# Tuning a minibinder against a bacterial single-stranded DNA-binding protein

The starting design is an 84-residue minibinder that lays one strand alongside a strand of its target, a single-stranded DNA-binding protein from Bacillota. All structures and binding effects described here are computed, not measured, and may be mistaken.

Target sequence: MNKVILVGRLARDPEVRYTQSGKAVASFSIAVNRFGGGQGQEQTDFIPIVAWEKLAEVCGNNLTKGRRVLVEGRLQIRSYDGTDGQKRRVAEVIAQNIEFLDSRQAAAGSSGGSNNTMNDASSFGSDVFPEEEIPF

Starting binder sequence: SEAEELLLFILETLAGKKTPEEFQEVFKKLGKNAKIFPLPGMVIIVINGVVIIIVFSPDDADDLSEEDKEKIKRKVKEVLEELQ

Modelled complex:
Amino acid sequence: MNKVILVGRLARDPEVRYTQSGKAVASFSIAVNRFGGGQGQEQTDFIPIVAWEKLAEVCGNNLTKGRRVLVEGRLQIRSYDGTDGQKRRVAEVIAQNIEFLDSRQAAAGSSGGSNNTMNDASSFGSDVFPEEEIPF
Amino acid sequence: SEAEELLLFILETLAGKKTPEEFQEVFKKLGKNAKIFPLPGMVIIVINGVVIIIVFSPDDADDLSEEDKEKIKRKVKEVLEELQ
Repeated sequence: MNKVILVGRLARDPEVRYTQSGKAVASFSIAVNRFGGGQGQEQTDFIPIVAWEKLAEVCGNNLTKGRRVLVEGRLQIRSYDGTDGQKRRVAEVIAQNIEFLDSRQAAAGSSGGSNNTMNDASSFGSDVFPEEEIPF
Repeated sequence: SEAEELLLFILETLAGKKTPEEFQEVFKKLGKNAKIFPLPGMVIIVINGVVIIIVFSPDDADDLSEEDKEKIKRKVKEVLEELQ
């Protein structure tokens, strides 16, 4: 069992797709700057995030490139077939909860309930995405 | 408690007050079942067979509002309480 907590900005707008069964899936990456000791060299990691179902739709409707978020989720390693026929592995964070940070100050009073809604929505059903293939 | 000490340490690191090495000293107080792997921009914590990965950046700490810092503090506390 693992838990991941990360803070960072979206590198791009989320991509939202639907599985054959009609489940929404959102995919995006969070840019996190490494602390490089203050030598003027910035290094940025891109951490892939996957959100499912209701959380995916919330991400697609509310997140754009550059938005800062707080993500709670689980690190999942999954396999897929490479173009050369070899099995490949990708690590990604399956989001269980997402909080929006760095909101516009003019809109700060519009969602006082952001503390509560995403936890409740993401805790029902499987948070682990077991069997459906994610098209990357 | 252990959760409160960890939360304070993470928040002070996000504000740029602590280094990864100082993280390691705080986690020594958590006992033999806690292992800490400080990396640039993240901390990996293993407590009681559970892996916690906390990703943070000094640049983010400078830009975060107090409201956003409270959201992060609450989330870390919630996760740590689940491990009890």

On the binder's third strand, Val51, Ile53 and Val55 form backbone hydrogen bonds with the target's first strand region, from Met1 to Val7. The short helix that follows reaches target Asn33 and Phe35, and its Asp60 and Asp63 form salt bridges with target Arg68. The binder's fourth helix lies across the target's sheet, with Ile72 against target Val7, Leu70 and Leu101. Every substitution below is made in the binder, and each variant is compared with the best design so far.

## 1. Tyrosine in place of Ile72

As a result of tyrosine in place of Ile72, much of the predicted affinity toward the target is lost. The isoleucine sits on a hydrophobic patch formed by target Val7, Leu70 and Leu101. With tyrosine, the complex has no reliable modelled arrangement, so new contacts cannot be read. A plausible inference is that the long, rigid ring does not fit between helix and sheet. Isoleucine stays.

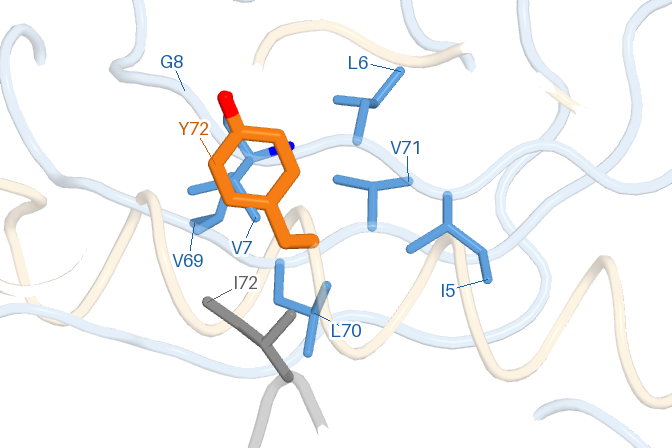
Tyrosine in place of Ile72, overlaid on the earlier design's pose near target Ile5, Val7 and Leu70, with the old side chain gray, the new one orange and target residues blue. Only one of the repeated predictions is pictured each time, with dashes for its possible hydrogen bonds; the description keeps to bonds found in a majority of the models.

## 2. Tyrosine in place of Asp60

For binding to the target, tyrosine in place of Asp60 is predicted to be detrimental. The aspartate pairs with target Arg68, whereas the tyrosine rests against that arginine and target Val7 without offering a negative charge. The added packing apparently does not repay the lost salt bridge, and aspartate is kept.

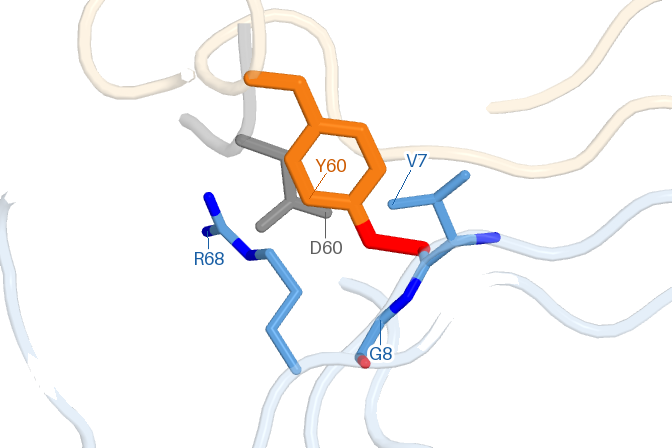
Tyrosine in place of Asp60, beside target Val7, Gly8 and Arg68.

## 3. Substitutions at Asp59, Lys71 and Glu82

Our model suggests that tyrosine in place of Asp59, leucine in place of Lys71 and arginine in place of Glu82 together severely hinder recognition of the target. Originally, Asp59 hydrogen-bonds to target Asn33, Lys71 to the backbone of target Phe100, and Glu82 forms a salt bridge with target Lys3.

The variant cannot be placed on the target with confidence. Leucine has no side-chain hydrogen-bond donor, and arginine could repel target Lys3, but no single substitution can be blamed. None is carried forward.

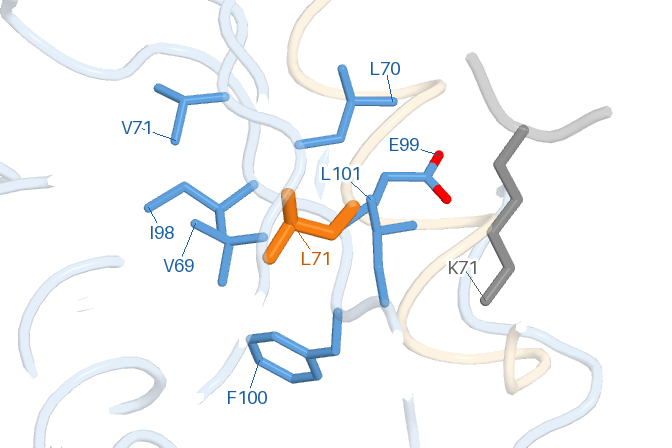
Leucine in place of Lys71, overlaid on the earlier design's pose near target Glu99, Phe100 and Leu101.

## 4. Methionine in place of Phe56

As a result of methionine in place of Phe56, predicted affinity toward the target is gained. The phenylalanine, on the pairing strand, only grazes target Val32, while the methionine settles against target Val7.

The surroundings shift too. Binder Pro40 now meets target Phe35, binder Gly41 makes a backbone hydrogen bond with target Arg34, and binder Asp59 trades its bond to target Asn33 for contact with target Gly36. Some packing along the fourth helix is given up. The flexible side chain may let the binder seat itself better against the target's loop. This variant becomes the best design so far.

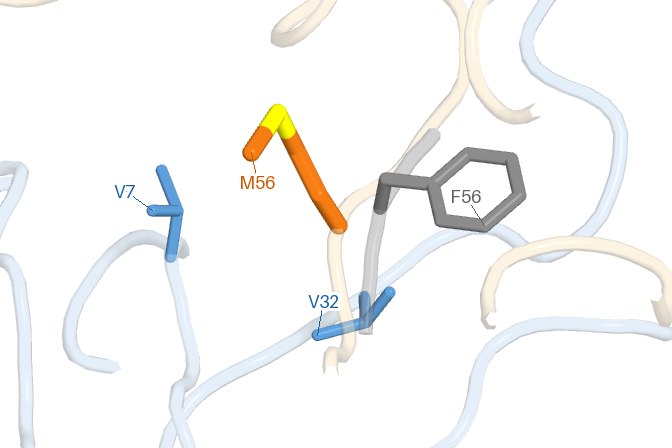
Methionine in place of Phe56, with target Val7 and Val32.

## 5. Substitutions at Lys17, Glu67 and Lys75

For binding to the target, the combination of arginine in place of Lys17, arginine in place of Glu67 and methionine in place of Lys75 is predicted to be beneficial. Position 17 has no lasting target contact either way. Glu67 has none either, but Arg67 forms a salt bridge with target Asp102.

Met75 gives up the lysine's salt bridge to target Glu72 and hydrogen bond to target Asn97, and spreads over target Ile5, Leu70, Glu72, Asn97 and Glu99. Both the new charge pair and the broader packing could help, though this variant cannot separate them. All three substitutions are carried forward.

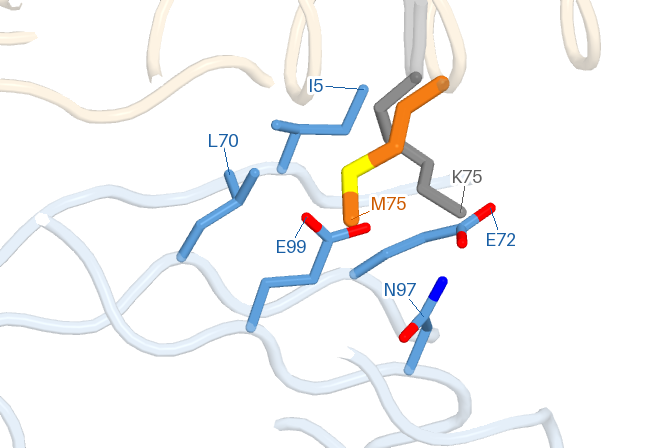
Methionine in place of Lys75, among target Ile5, Leu70, Glu72, Asn97 and Glu99.

## 6. Isoleucine in place of Val76

Our model suggests that isoleucine in place of Val76 enhances recognition of the target. The valine, on the fourth helix, merely brushes target Ile5, and the isoleucine makes no steady contact with the target. The contacts therefore do not explain the gain, although better packing within the binder is possible. Ile76 joins the best design so far.

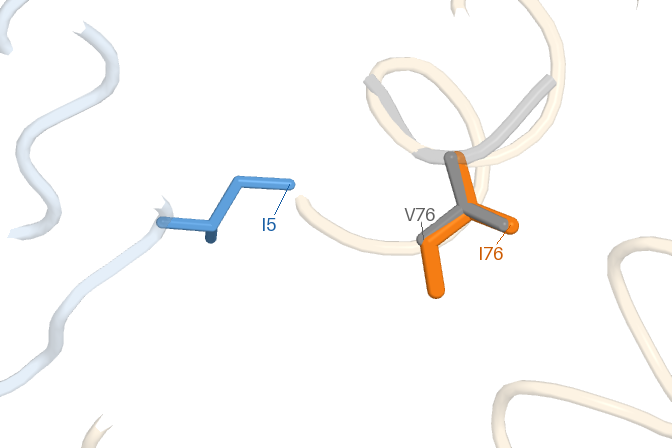
Isoleucine in place of Val76, near target Ile5.

## 7. Phenylalanine in place of Leu64

As a result of phenylalanine in place of Leu64, affinity toward the target is predicted to fall. The leucine lies in the loop before the fourth helix, in light contact with target Arg68 and Leu101. Phenylalanine presses on target Val7 and Arg68, so more contact does not guarantee a better design. The ring may crowd an area that binder Met56 and Asp60 already occupy. Leucine is retained.

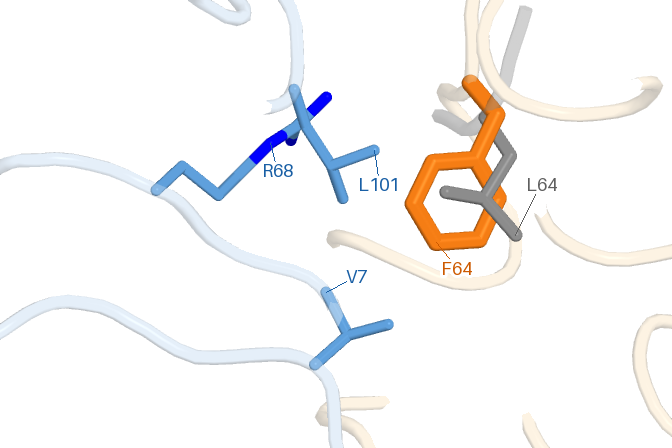
Phenylalanine in place of Leu64, with target Val7, Arg68 and Leu101.

## 8. Arginine in place of Leu8

For binding to the target, arginine in place of Leu8 is computed to be neutral. Neither side chain engages the target from this site on the first helix. The salt bridge between binder Asp63 and target Arg68 disappears at no evident cost. The best design so far is unchanged.

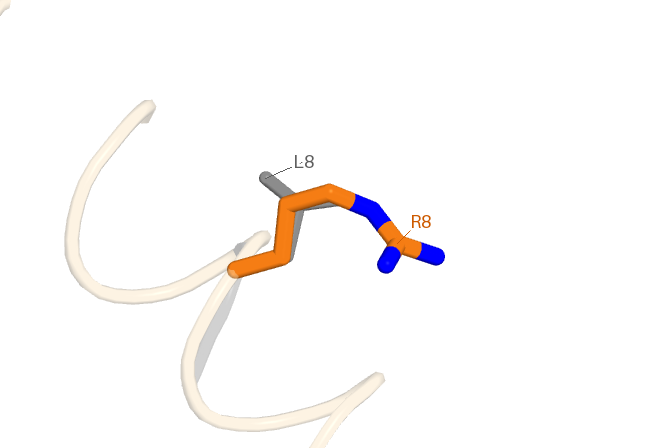
Arginine in place of Leu8, with no target residue close enough to draw.

## 9. Substitutions at Ile53, Asp68 and Arg74

Our model suggests that glutamate in place of Ile53, asparagine in place of Asp68 and aspartate in place of Arg74 together greatly hinder recognition of the target. Glu53 keeps the backbone hydrogen bonds to target Lys3 and Ile5 but loses the isoleucine's packing against target Val4. Asp74 loses the arginine's salt bridge with target Glu99. Asn68 still touches target Leu101 and removes a negative charge near target Asp102.

A charge in a hydrophobic site and a broken ion pair are both credible causes, but their shares are unknown. The whole set is dropped.

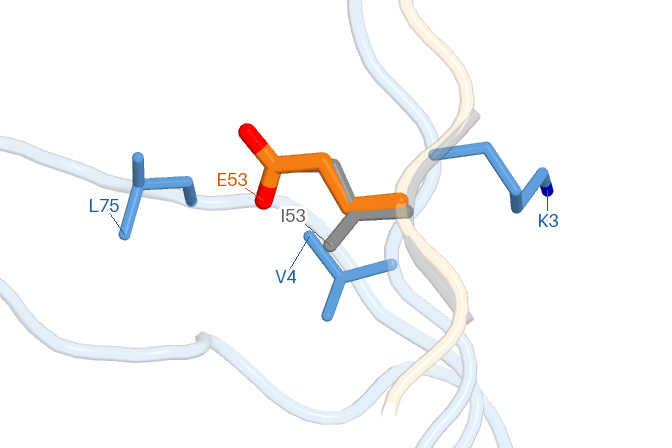
Glutamate in place of Ile53, with target Lys3, Val4 and Leu75.

## 10. Leucine in place of Val26

As a result of leucine in place of Val26, predicted affinity toward the target is neither gained nor lost. This position on the second helix makes no stable target contact with either residue, which fits the lack of effect from a conservative exchange. Valine stays.

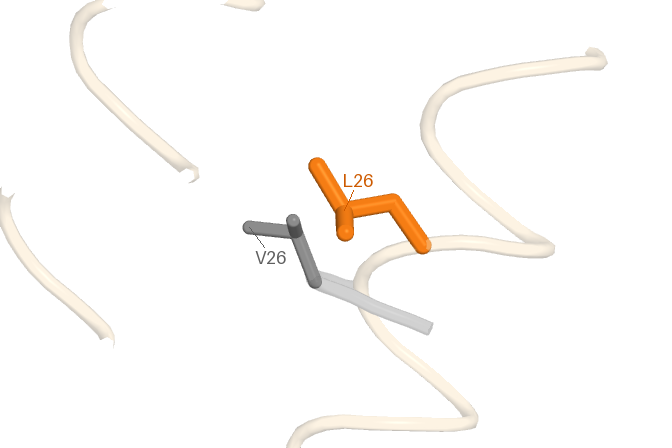
Leucine in place of Val26, with no target residue near enough to show.

## 11. Arginine in place of Asp59

For binding to the target, arginine in place of Asp59 is expected to be neutral. The aspartate touches target Gly36 and hydrogen-bonds to the backbone of target Gly37, while arginine only skims them. Since even a charge reversal is tolerated, this contact with a glycine-rich, probably mobile loop seems to contribute little. The substitution is not adopted.

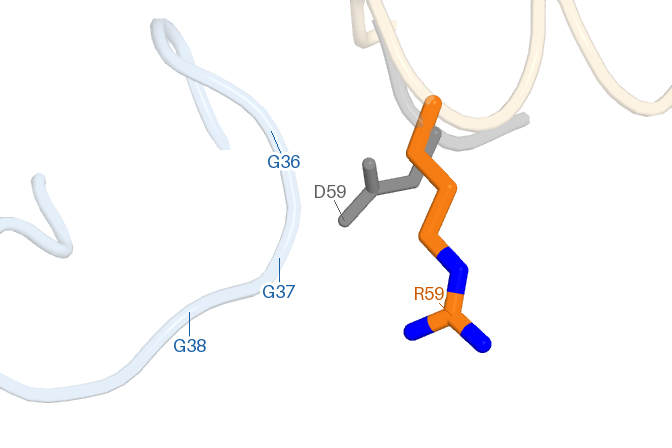
Arginine in place of Asp59, beside target Gly36, Gly37 and Gly38.

## 12. Arginine in place of Lys71

Our model suggests that arginine in place of Lys71 does not appreciably affect recognition of the target. The lysine lies against target Glu99 and hydrogen-bonds to the backbone of target Phe100. Arginine lacks that bond but forms a salt bridge with Glu99 and reaches target Leu70. This looks like an even trade between long, positive side chains, and lysine is kept.

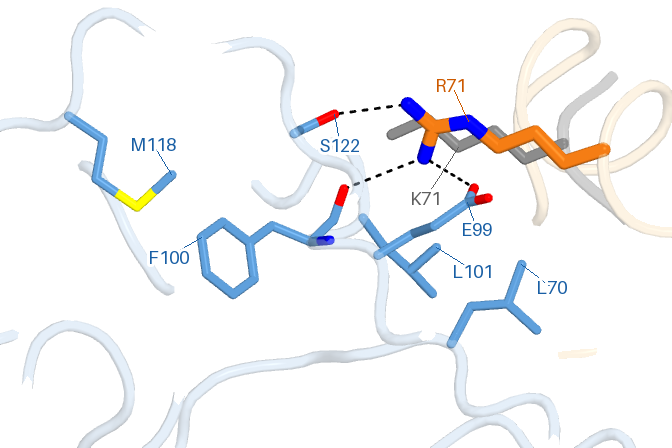
Arginine in place of Lys71, near target Leu70, Glu99, Phe100 and Leu101.

## 13. Glycine in place of Pro40

As a result of glycine in place of Pro40, modelled affinity toward the target is lost. The proline ring nestles against target Arg34 and Phe35, whereas glycine hardly reaches Phe35. Binder Pro58 and Asp59 also lose contacts with that target loop. Glycine probably both removes a packing surface and loosens the binder's own loop. Proline remains.

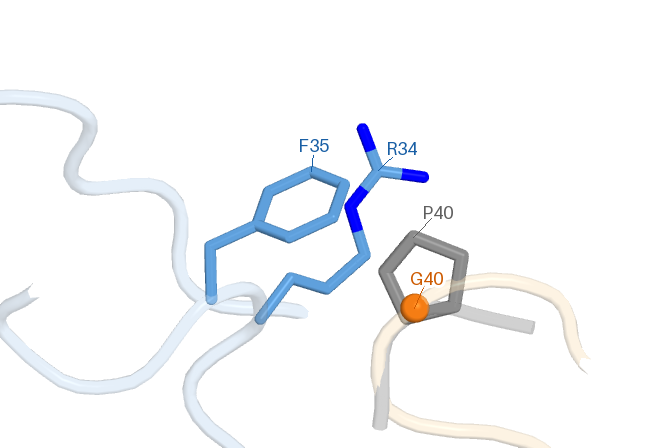
Glycine in place of Pro40, with target Arg34 and Phe35.

## 14. Alanine in place of Gly41

For binding to the target, alanine in place of Gly41 is predicted to be neutral. The glycine's backbone hydrogen bond with target Arg34 gives way to packing of alanine on the same residue. One modest contact appears to offset the other, and the best design so far keeps glycine.

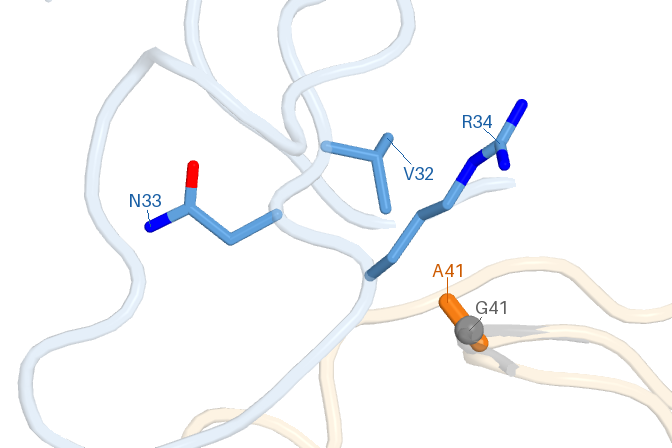
Alanine in place of Gly41, beside target Val32, Asn33 and Arg34.

## 15. Isoleucine in place of Met56

Our model suggests that isoleucine in place of Met56 hinders recognition of the target. Both residues contact target Val7. Elsewhere, binder Ile72 regains contact with Val7 and binder Pro58 loses touch with target Gly36, which does not clearly explain the decline. Methionine has now outperformed both an aromatic ring and a branched side chain, suggesting that its slim, flexible shape matters. It stays.

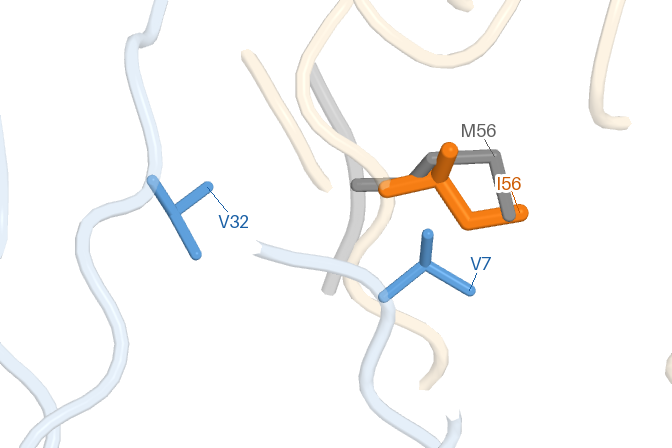
Isoleucine in place of Met56, with target Val7 and Val32.

## 16. Substitutions at Leu8, Val51 and Asp60

As a result of arginine in place of Leu8, proline in place of Val51 and glutamate in place of Asp60, predicted affinity toward the target is essentially unchanged. Arg8 again makes no steady target contact. Proline, which has no backbone amide hydrogen, loses the bond to target Met1, but keeps the one to target Lys3 and touches target Asn2.

Glu60 preserves the aspartate's contact with target Val7 and its salt bridge with target Arg68. That fits a preference for an acid here, although opposing effects could be hidden in the combination. None of the three is retained.

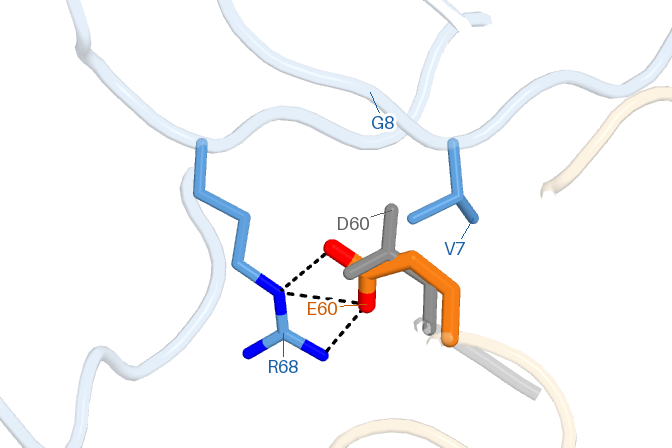
Glutamate in place of Asp60, with target Val7, Gly8 and Arg68.

## 17. Asparagine in place of Met75

For binding to the target, asparagine in place of Met75 is computed to be neutral. Methionine's packing on target Ile5, Leu70 and Glu72 is replaced by a hydrogen bond to target Glu99. This mixed surface seems to accept either kind of interaction, which cautions against crediting hydrophobic packing alone for the gain in variant 5. Methionine is kept.

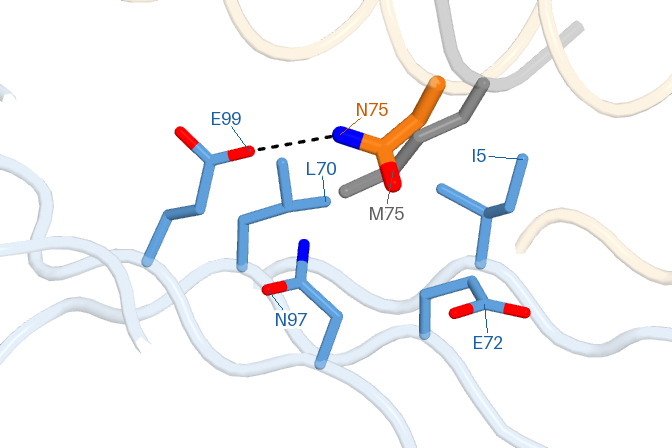
Asparagine in place of Met75, among target Ile5, Leu70, Glu72, Asn97 and Glu99.

## 18. Leucine in place of Val79

Our model suggests that leucine in place of Val79 leaves recognition of the target about the same. Both side chains rest against target Lys3 from the fourth helix, and the larger one finds no new partner. Valine stays.

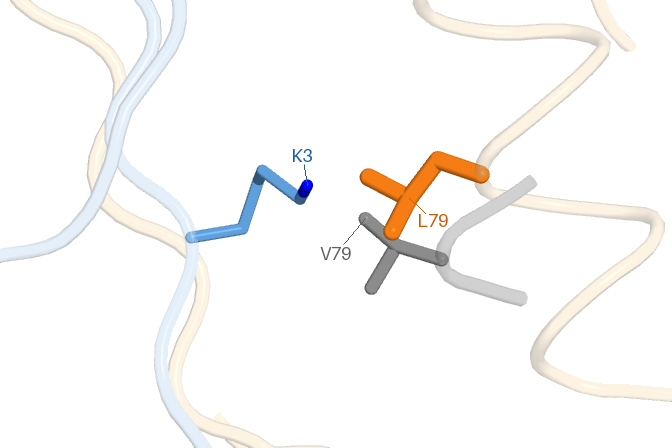
Leucine in place of Val79, beside target Lys3.

## The best design overall

The best design is variant 6, which carries Arg17, Met56, Arg67, Met75 and Ile76. It is predicted to bind far better than the starting design, and its interface is modelled with confidence.

Final binder sequence: SEAEELLLFILETLAGRKTPEEFQEVFKKLGKNAKIFPLPGMVIIVINGVVIIIVMSPDDADDLSERDKEKIKRMIKEVLEELQ

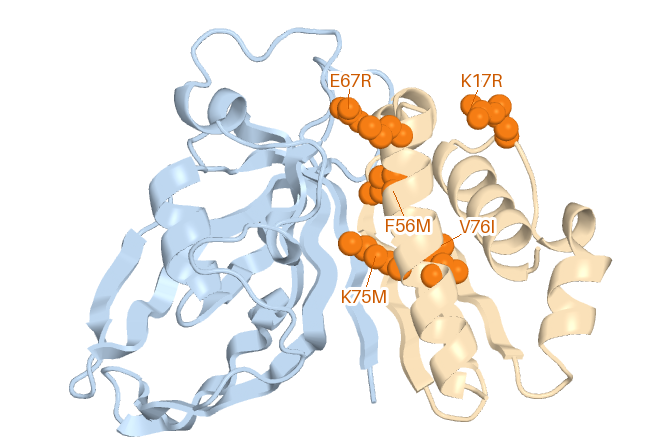
The whole final complex, with the target pale blue, the binder pale orange and the side chains that differ from the start as orange spheres.

## What this target wants from a binder

The predictions favor a binder that pairs its backbone with the target's first strand through positions 51, 53 and 55, with hydrophobic side chains at 53 and 55 covering target Val4, Leu6, Val32 and Ile47. They favor flexible methionine at 56 against target Val7, compact isoleucine at 72 against target Leu70, and proline at 40 against target Arg34 and Phe35.

Around this core, the preferred design matches the target's charges, with an acid at 60 for target Arg68 and arginines at 67 and 74 for target Asp102 and Glu99. The evidence for those arginines comes only from combined substitutions. Lysine or arginine serves at 71, and methionine or asparagine at 75. Isoleucine is favored at 76 for reasons the contacts leave open.

The predictions argue against aromatic rings at 56, 60, 64 and 72, isoleucine at 56 and glycine at 40. Less certainly, they also argue against acids at 53 and 74, and against replacing the polar residues at 59, 71 and 82 all at once with tyrosine, leucine and arginine.